# Minibinder mutations against a clostridial zinc D-Ala-D-Ala carboxypeptidase

The target was zinc D-Ala-D-Ala carboxypeptidase from Clostridia.

Target sequence: MVHPELLRKLEALRNVVGAPVYITSGYRCADHNKACGGVENSYHTFGMAADIYSDEKNVYELAEIAENVGFDGIGIYPGQGFVHVDVRGYQARWEG

Starting binder: QRYKKMTKEEMIKILEDDPEKLAKLKEIIDKYGDKYELVIKKNRISGNWVVLLLKNGIIVKFMRV

A model of the two together, with the target as the first chain:
């Protein structure tokens, strides 16, 4: 089940971007869970997180938009070309 | 999570020591302040000050100052 707040904030982000925003599968998060300390993968399994990218915005631009629309957790993965966003209920910022 | 709207005076006070950013804030308030509720914040990822433009509590746009 996907958390309603995640869906609302993804829609707000997509509206601000004005172009497609792609959501990757959870497979990367399972492999990355060990490297990221495990917490980020738990939010994906609860339907509270997504890994996103855009053809029109680089990961830093996308992360700025994600903060402005109110995502709680935001992680930038520039080597892998995506941004993690979530609705964990408290602010977290990192670069992976 | 909801942003609280801000008064013009509250936003001006945040930027009172930066004349260039204050001038741009005043332009945004003049152009958009009647149409949108406004909130200024510092974006912690980019380090930019941004003005969020809200309609019915929903962020529809933002502008850097």

All structures and binding effects below, however plausible, were predicted rather than measured.

## The binder's sheet and N-terminal loop

The first design carried Leu52His, replacing a leucine on the binder's second strand that rested against target Asn68. Predicted affinity fell, and the starting design remained the incumbent. No reliable bound structure emerged; a flat, polar ring may have been a poor substitute for leucine's nonpolar packing.

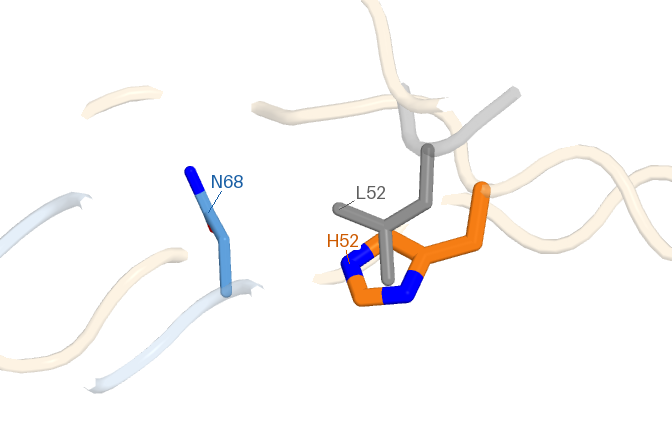
Leu52His near target Asn68, with the old side chain in gray, the new one in orange and the target in blue. Throughout, dashed lines are the polar contacts of just the one model drawn; the text counts only contacts that most of the models share.

Arg2Asn/Glu37Asp changed two binder residues, in the N-terminal loop and the first strand, that had no consistent target contact. The predicted effect was positive, and this design became the incumbent. Asn2 grazed target Glu5 and Lys9, Asp37 still had no steady partner, and binder Tyr3 gained packing on target Asn68. The loop may have settled better, but neither mutation could be credited alone.

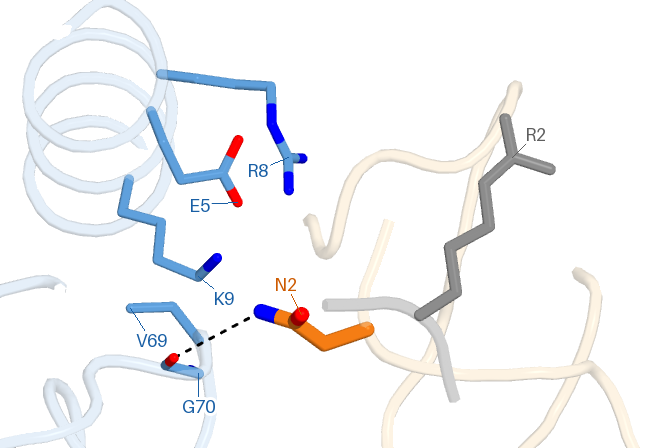
Arg2Asn with target Glu5, Arg8, Lys9, Val69 and Gly70.

Ile40Val shortened a first-strand residue that made no lasting contact with the target. Predicted affinity rose, and the mutation was kept. Valine did not engage the target either, so the contacts left the gain unexplained.

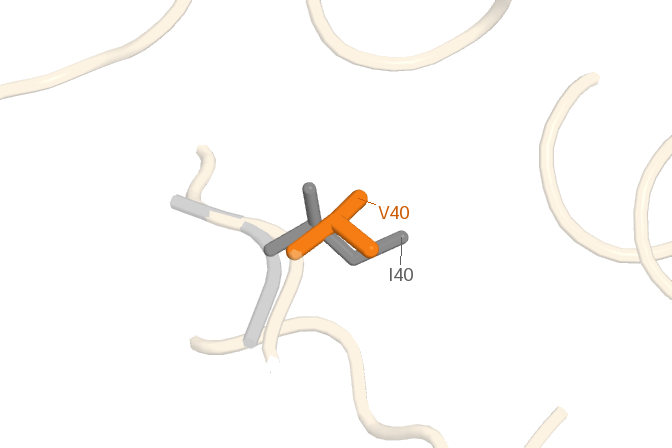
Ile40Val, with no target residue near enough to draw.

Next door, Lys41Arg replaced a lysine that formed a salt bridge with target Glu67. This design was expected to be a weaker binder and was dropped. Arginine kept the bridge and added a hydrogen bond to target Asn68, but binder Tyr3 and Arg44 lost packing while Asn43 and Ile45 gained contacts with target Glu67. The larger charged group perhaps forced a less favorable arrangement.

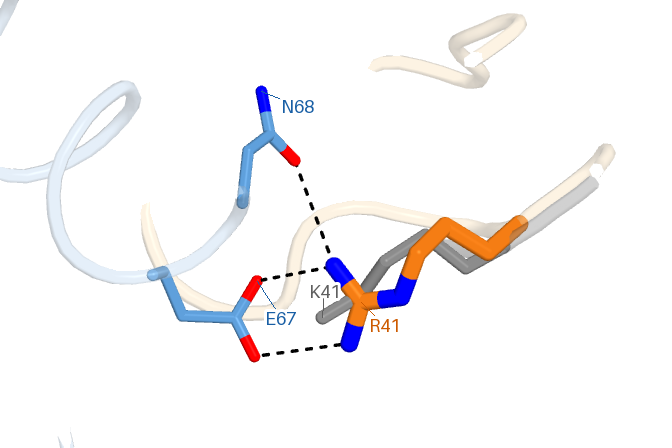
Lys41Arg with target Glu67 and Asn68.

Leu52Thr returned to the leucine lying against target Asn68. Predicted affinity fell steeply, leaving the incumbent in place. The binding pose was uncertain, but threonine was plausibly too short to fill leucine's space.

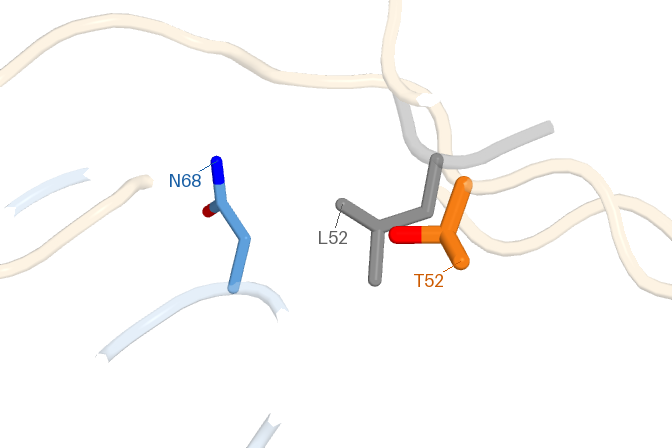
Leu52Thr beside target Asn68.

Lys41Gln put a neutral amide in place of the charge paired with target Glu67. The predicted effect was strongly negative, and lysine stayed. The complex could not be modelled with confidence; loss of the charge pairing was a likely cause.

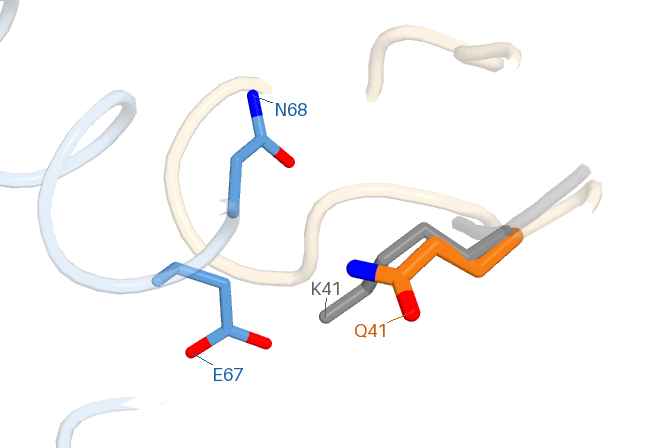
Lys41Gln with target Glu67 and Asn68.

On the second strand, Asn48Arg replaced a hydrogen-bond partner of target Glu64. Predicted affinity was essentially unchanged, and the incumbent stood. Despite its complementary charge, arginine found no stable contact. Binder Ile45 traded target Ile74 and Arg93 for Glu64, and binder Asn2 gained a hydrogen bond to target Arg8, so gains and losses may have cancelled.

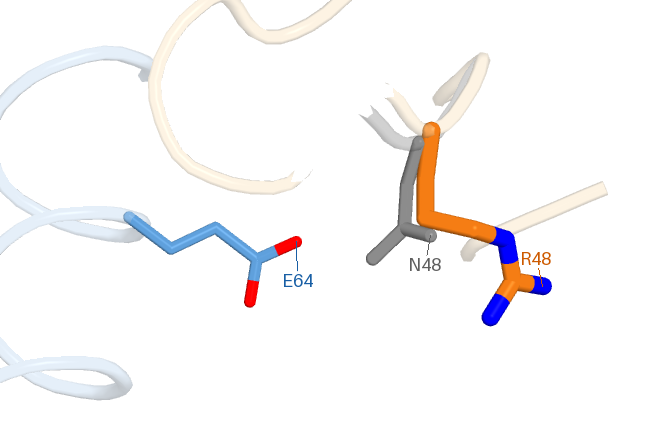
Asn48Arg near target Glu64.

Leu52Ile swapped the leucine on target Asn68 for its isomer. Predicted affinity decreased sharply, and the design was discarded. Isoleucine only brushed Asn68, while binder Tyr3 lost its packing there and its hydrogen bond to the backbone of target Glu67. Since size and hydrophobicity were preserved, shape probably mattered: leucine branches farther from the backbone, putting its bulk nearer the target.

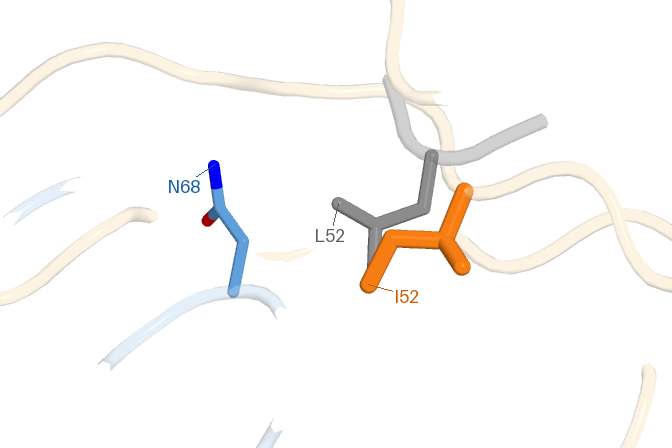
Leu52Ile beside target Asn68.

Lys41Ala cut the salt-bridge partner of target Glu67 down to a methyl group. The result was expected to be a much weaker binder and was not kept. As with glutamine, no dependable pose emerged. Alongside the arginine result, this suggested that the site needed both positive charge and lysine's slender shape.

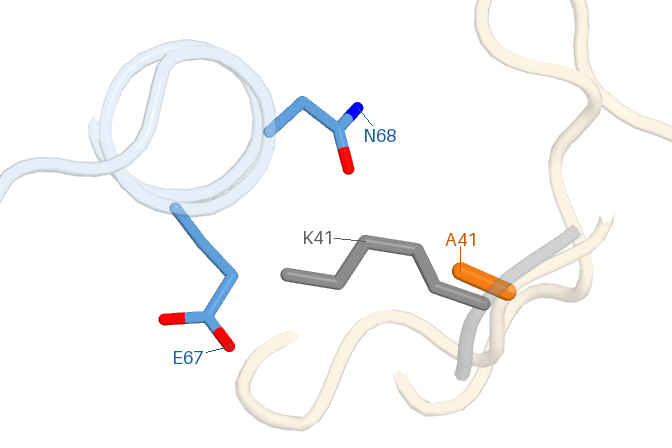
Lys41Ala with target Glu67 and Asn68.

## The loop between the first and second strands

Binder Arg44 lay against target Glu67, hydrogen-bonded to it through its own backbone, and also bonded to target Gln91. With Arg44His, predicted affinity increased, giving a new incumbent. Histidine gave up Gln91 but retained the Glu67 contacts and added a side-chain hydrogen bond there. A compact donor beside that carboxylate was apparently worth more than a flexible reach to Gln91.

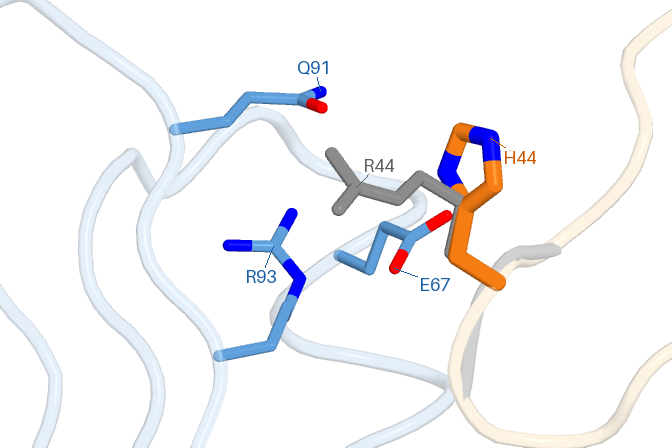
Arg44His with target Glu67, Gln91 and Arg93.

Lys41Arg/His44Ile altered both the salt-bridging lysine and the hydrogen-bonding histidine at target Glu67. The predicted effect was negative, and neither mutation was retained. Arg41 again bridged to Glu67 and bonded to target Asn68, whereas Ile44 kept only packing. The binder's N-terminus also lost hydrogen bonds to target Lys9, Gly70 and Asp72. Losing histidine's bonds may have hurt, but Lys41Arg had already been unfavorable alone.

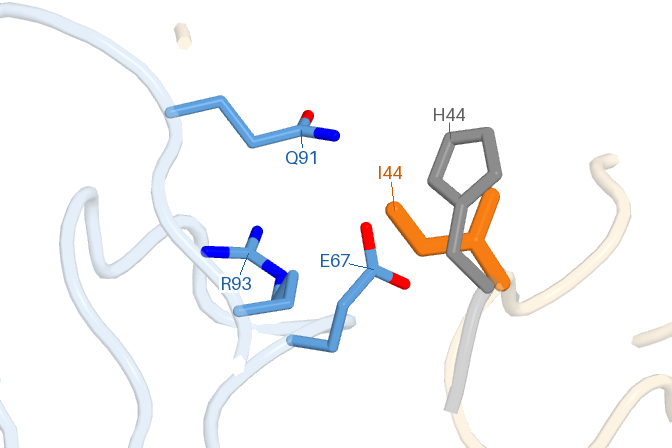
His44Ile with target Glu67, Gln91 and Arg93.

## The third strand and the contacting loops

Phe62His changed a ring that nestled among target Val16, Glu64, Ile65 and Asn68. Predicted affinity fell markedly, so phenylalanine stayed. Histidine still touched Val16 and Ile65 and hydrogen-bonded to Asn68, but no longer packed against Glu64 or Asn68, and some contacts of the binder's N-terminus disappeared. This partly hydrophobic patch likely preferred the larger, nonpolar ring.

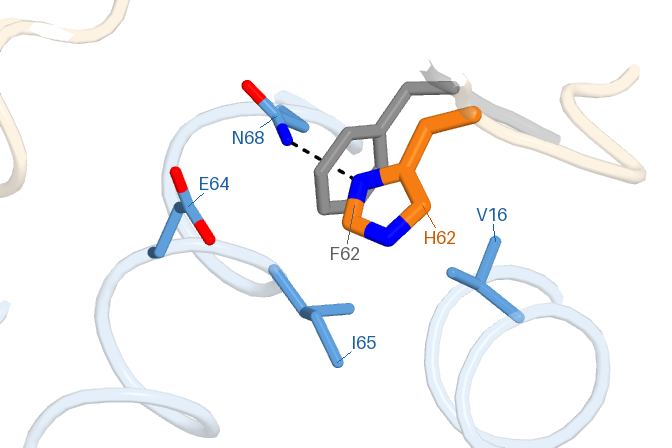
Phe62His among target Val16, Glu64, Ile65 and Asn68.

Ile59Thr introduced a hydroxyl where isoleucine had leaned on target Val69. The design was expected to be a stronger binder and became the incumbent. Threonine kept that contact, packed against target Asn68 and hydrogen-bonded to its backbone. Binder Tyr3 lost its bond to that backbone, while binder Ile45 reached target Ile76. Adding a polar bond without giving up packing probably helped.

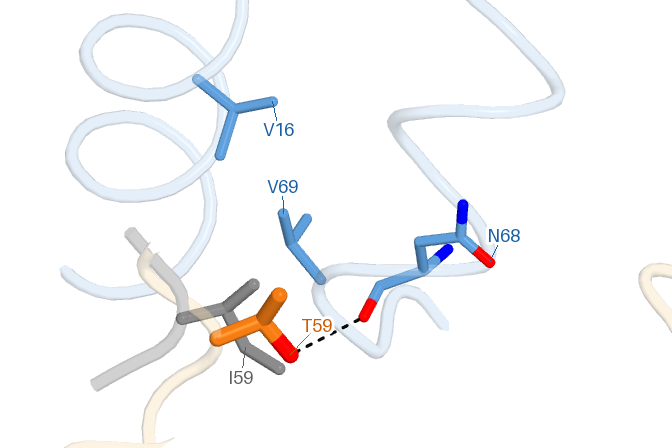
Ile59Thr with target Val16, Asn68 and Val69.

Arg64Ser removed the binder arginine that formed a salt bridge with target Glu64. Predicted affinity decreased greatly, and the incumbent held. With no trustworthy pose, the cause was unclear: the missing bridge and a less stable strand were both possibilities.

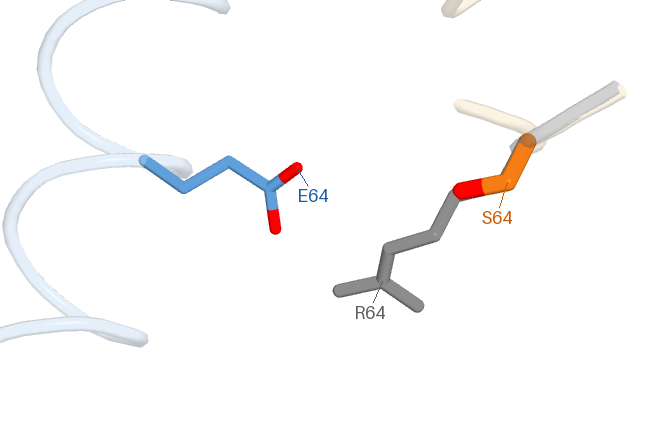
Arg64Ser laid onto the earlier design's pose, near target Glu64.

His44Leu/Thr59Phe put hydrophobic side chains in place of those hydrogen-bonding to target Glu67 and the backbone of target Asn68. Predicted affinity fell, and the pair was set aside. Leu44 kept its backbone bond and packing at Glu67, and Phe59 spread onto target Ala12 and Val16, but both side-chain hydrogen bonds vanished. Binder Tyr3 and Ile45 also lost some packing. The added nonpolar contact seemingly did not compensate, though each mutation's share was unknown.

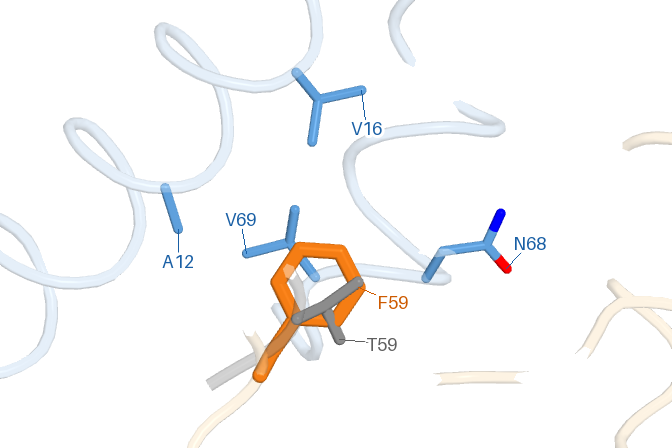
Thr59Phe with target Ala12, Val16, Asn68 and Val69.

Tyr3Asn/Thr59Gln changed two binder residues that sat against target Asn68 and bonded to the target backbone, at Glu67 and Asn68 respectively. The predicted effect was strongly negative, and the incumbent remained. Both new residues bonded to the Asn68 backbone, but Asn3 lacked tyrosine's packing and Gln59 traded target Val69 for Val16. Hydrogen bonds from binder Gln1 and Asn2 were lost, suggesting that the pair loosened the N-terminal loop.

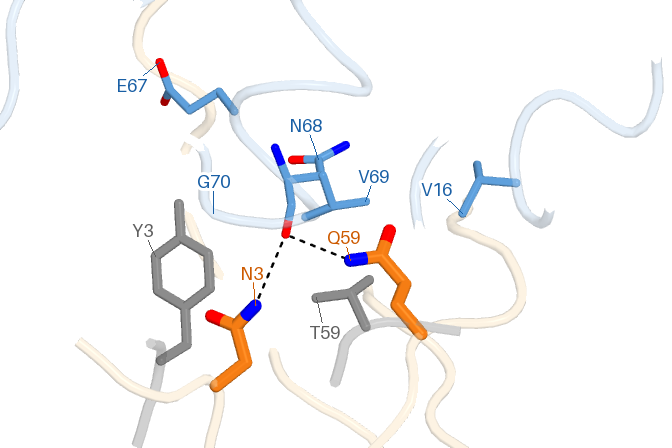
Tyr3Asn/Thr59Gln with target Val16, Glu67, Asn68, Val69 and Gly70.

Arg64Thr revisited the arginine paired with target Glu64. Predicted affinity stayed about level, and arginine was retained. Threonine had no steady target contact, although binder Tyr3 gained packing on target Gly70. The salt bridge therefore seemed dispensable, and its loss alone could not explain the serine result. Threonine's greater preference for strands may have made the difference.

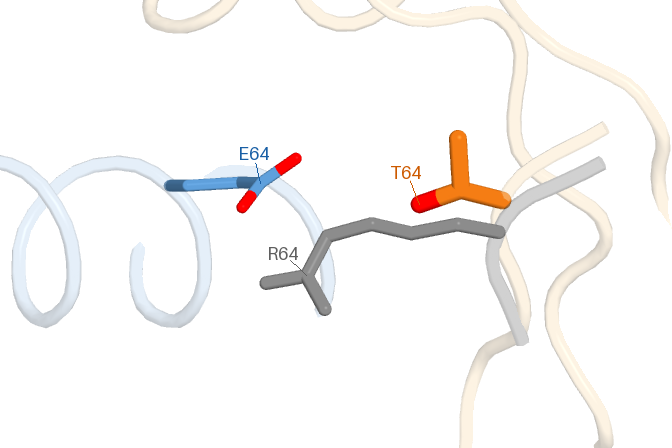
Arg64Thr near target Glu64.

## The whole interface

The best design combined Arg2Asn/Glu37Asp/Ile40Val/Arg44His/Ile59Thr and was expected to be a much stronger binder than the starting design.

Final binder: QNYKKMTKEEMIKILEDDPEKLAKLKEIIDKYGDKYDLVVKKNHISGNWVVLLLKNGITVKFMRV

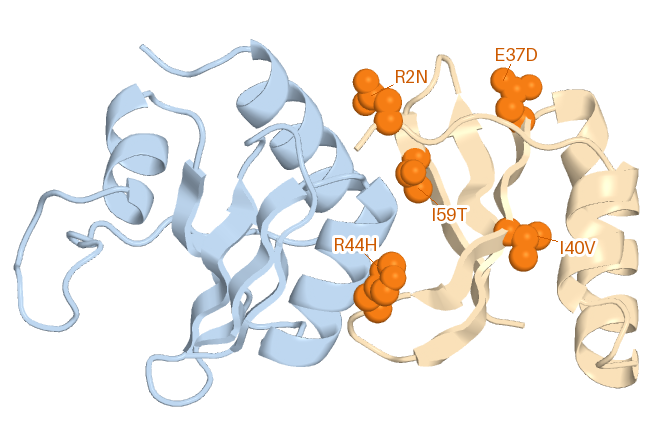
The final complex, with the target in pale blue, the binder in pale orange and side chains that differ from the start as orange spheres.

The predictions favored a binder that surrounded the target's helical residues Glu64, Glu67 and Asn68 with closely fitting side chains. Target Glu67 was best served by lysine at binder position 41 and a compact hydrogen-bond donor, histidine, at 44. Around target Asn68, the preferred binder residues were leucine at 52, a nonpolar phenylalanine ring at 62, and threonine at 59, which could both pack and bond to the backbone. Binder Asn43, Ile45 and Ser46 also held this helix but were never varied, while binder Gln1, Asn2 and Tyr3 added hydrogen bonds from the N-terminal loop.

Binder positions 48 and 64 could each give up contact with target Glu64, although serine at 64 was strongly disfavored. The predictions also argued against neutralizing or enlarging binder Lys41, reshaping Leu52, putting a polar ring at 62, making 44 and 59 hydrophobic together, or exchanging Tyr3 and Thr59 together for amides.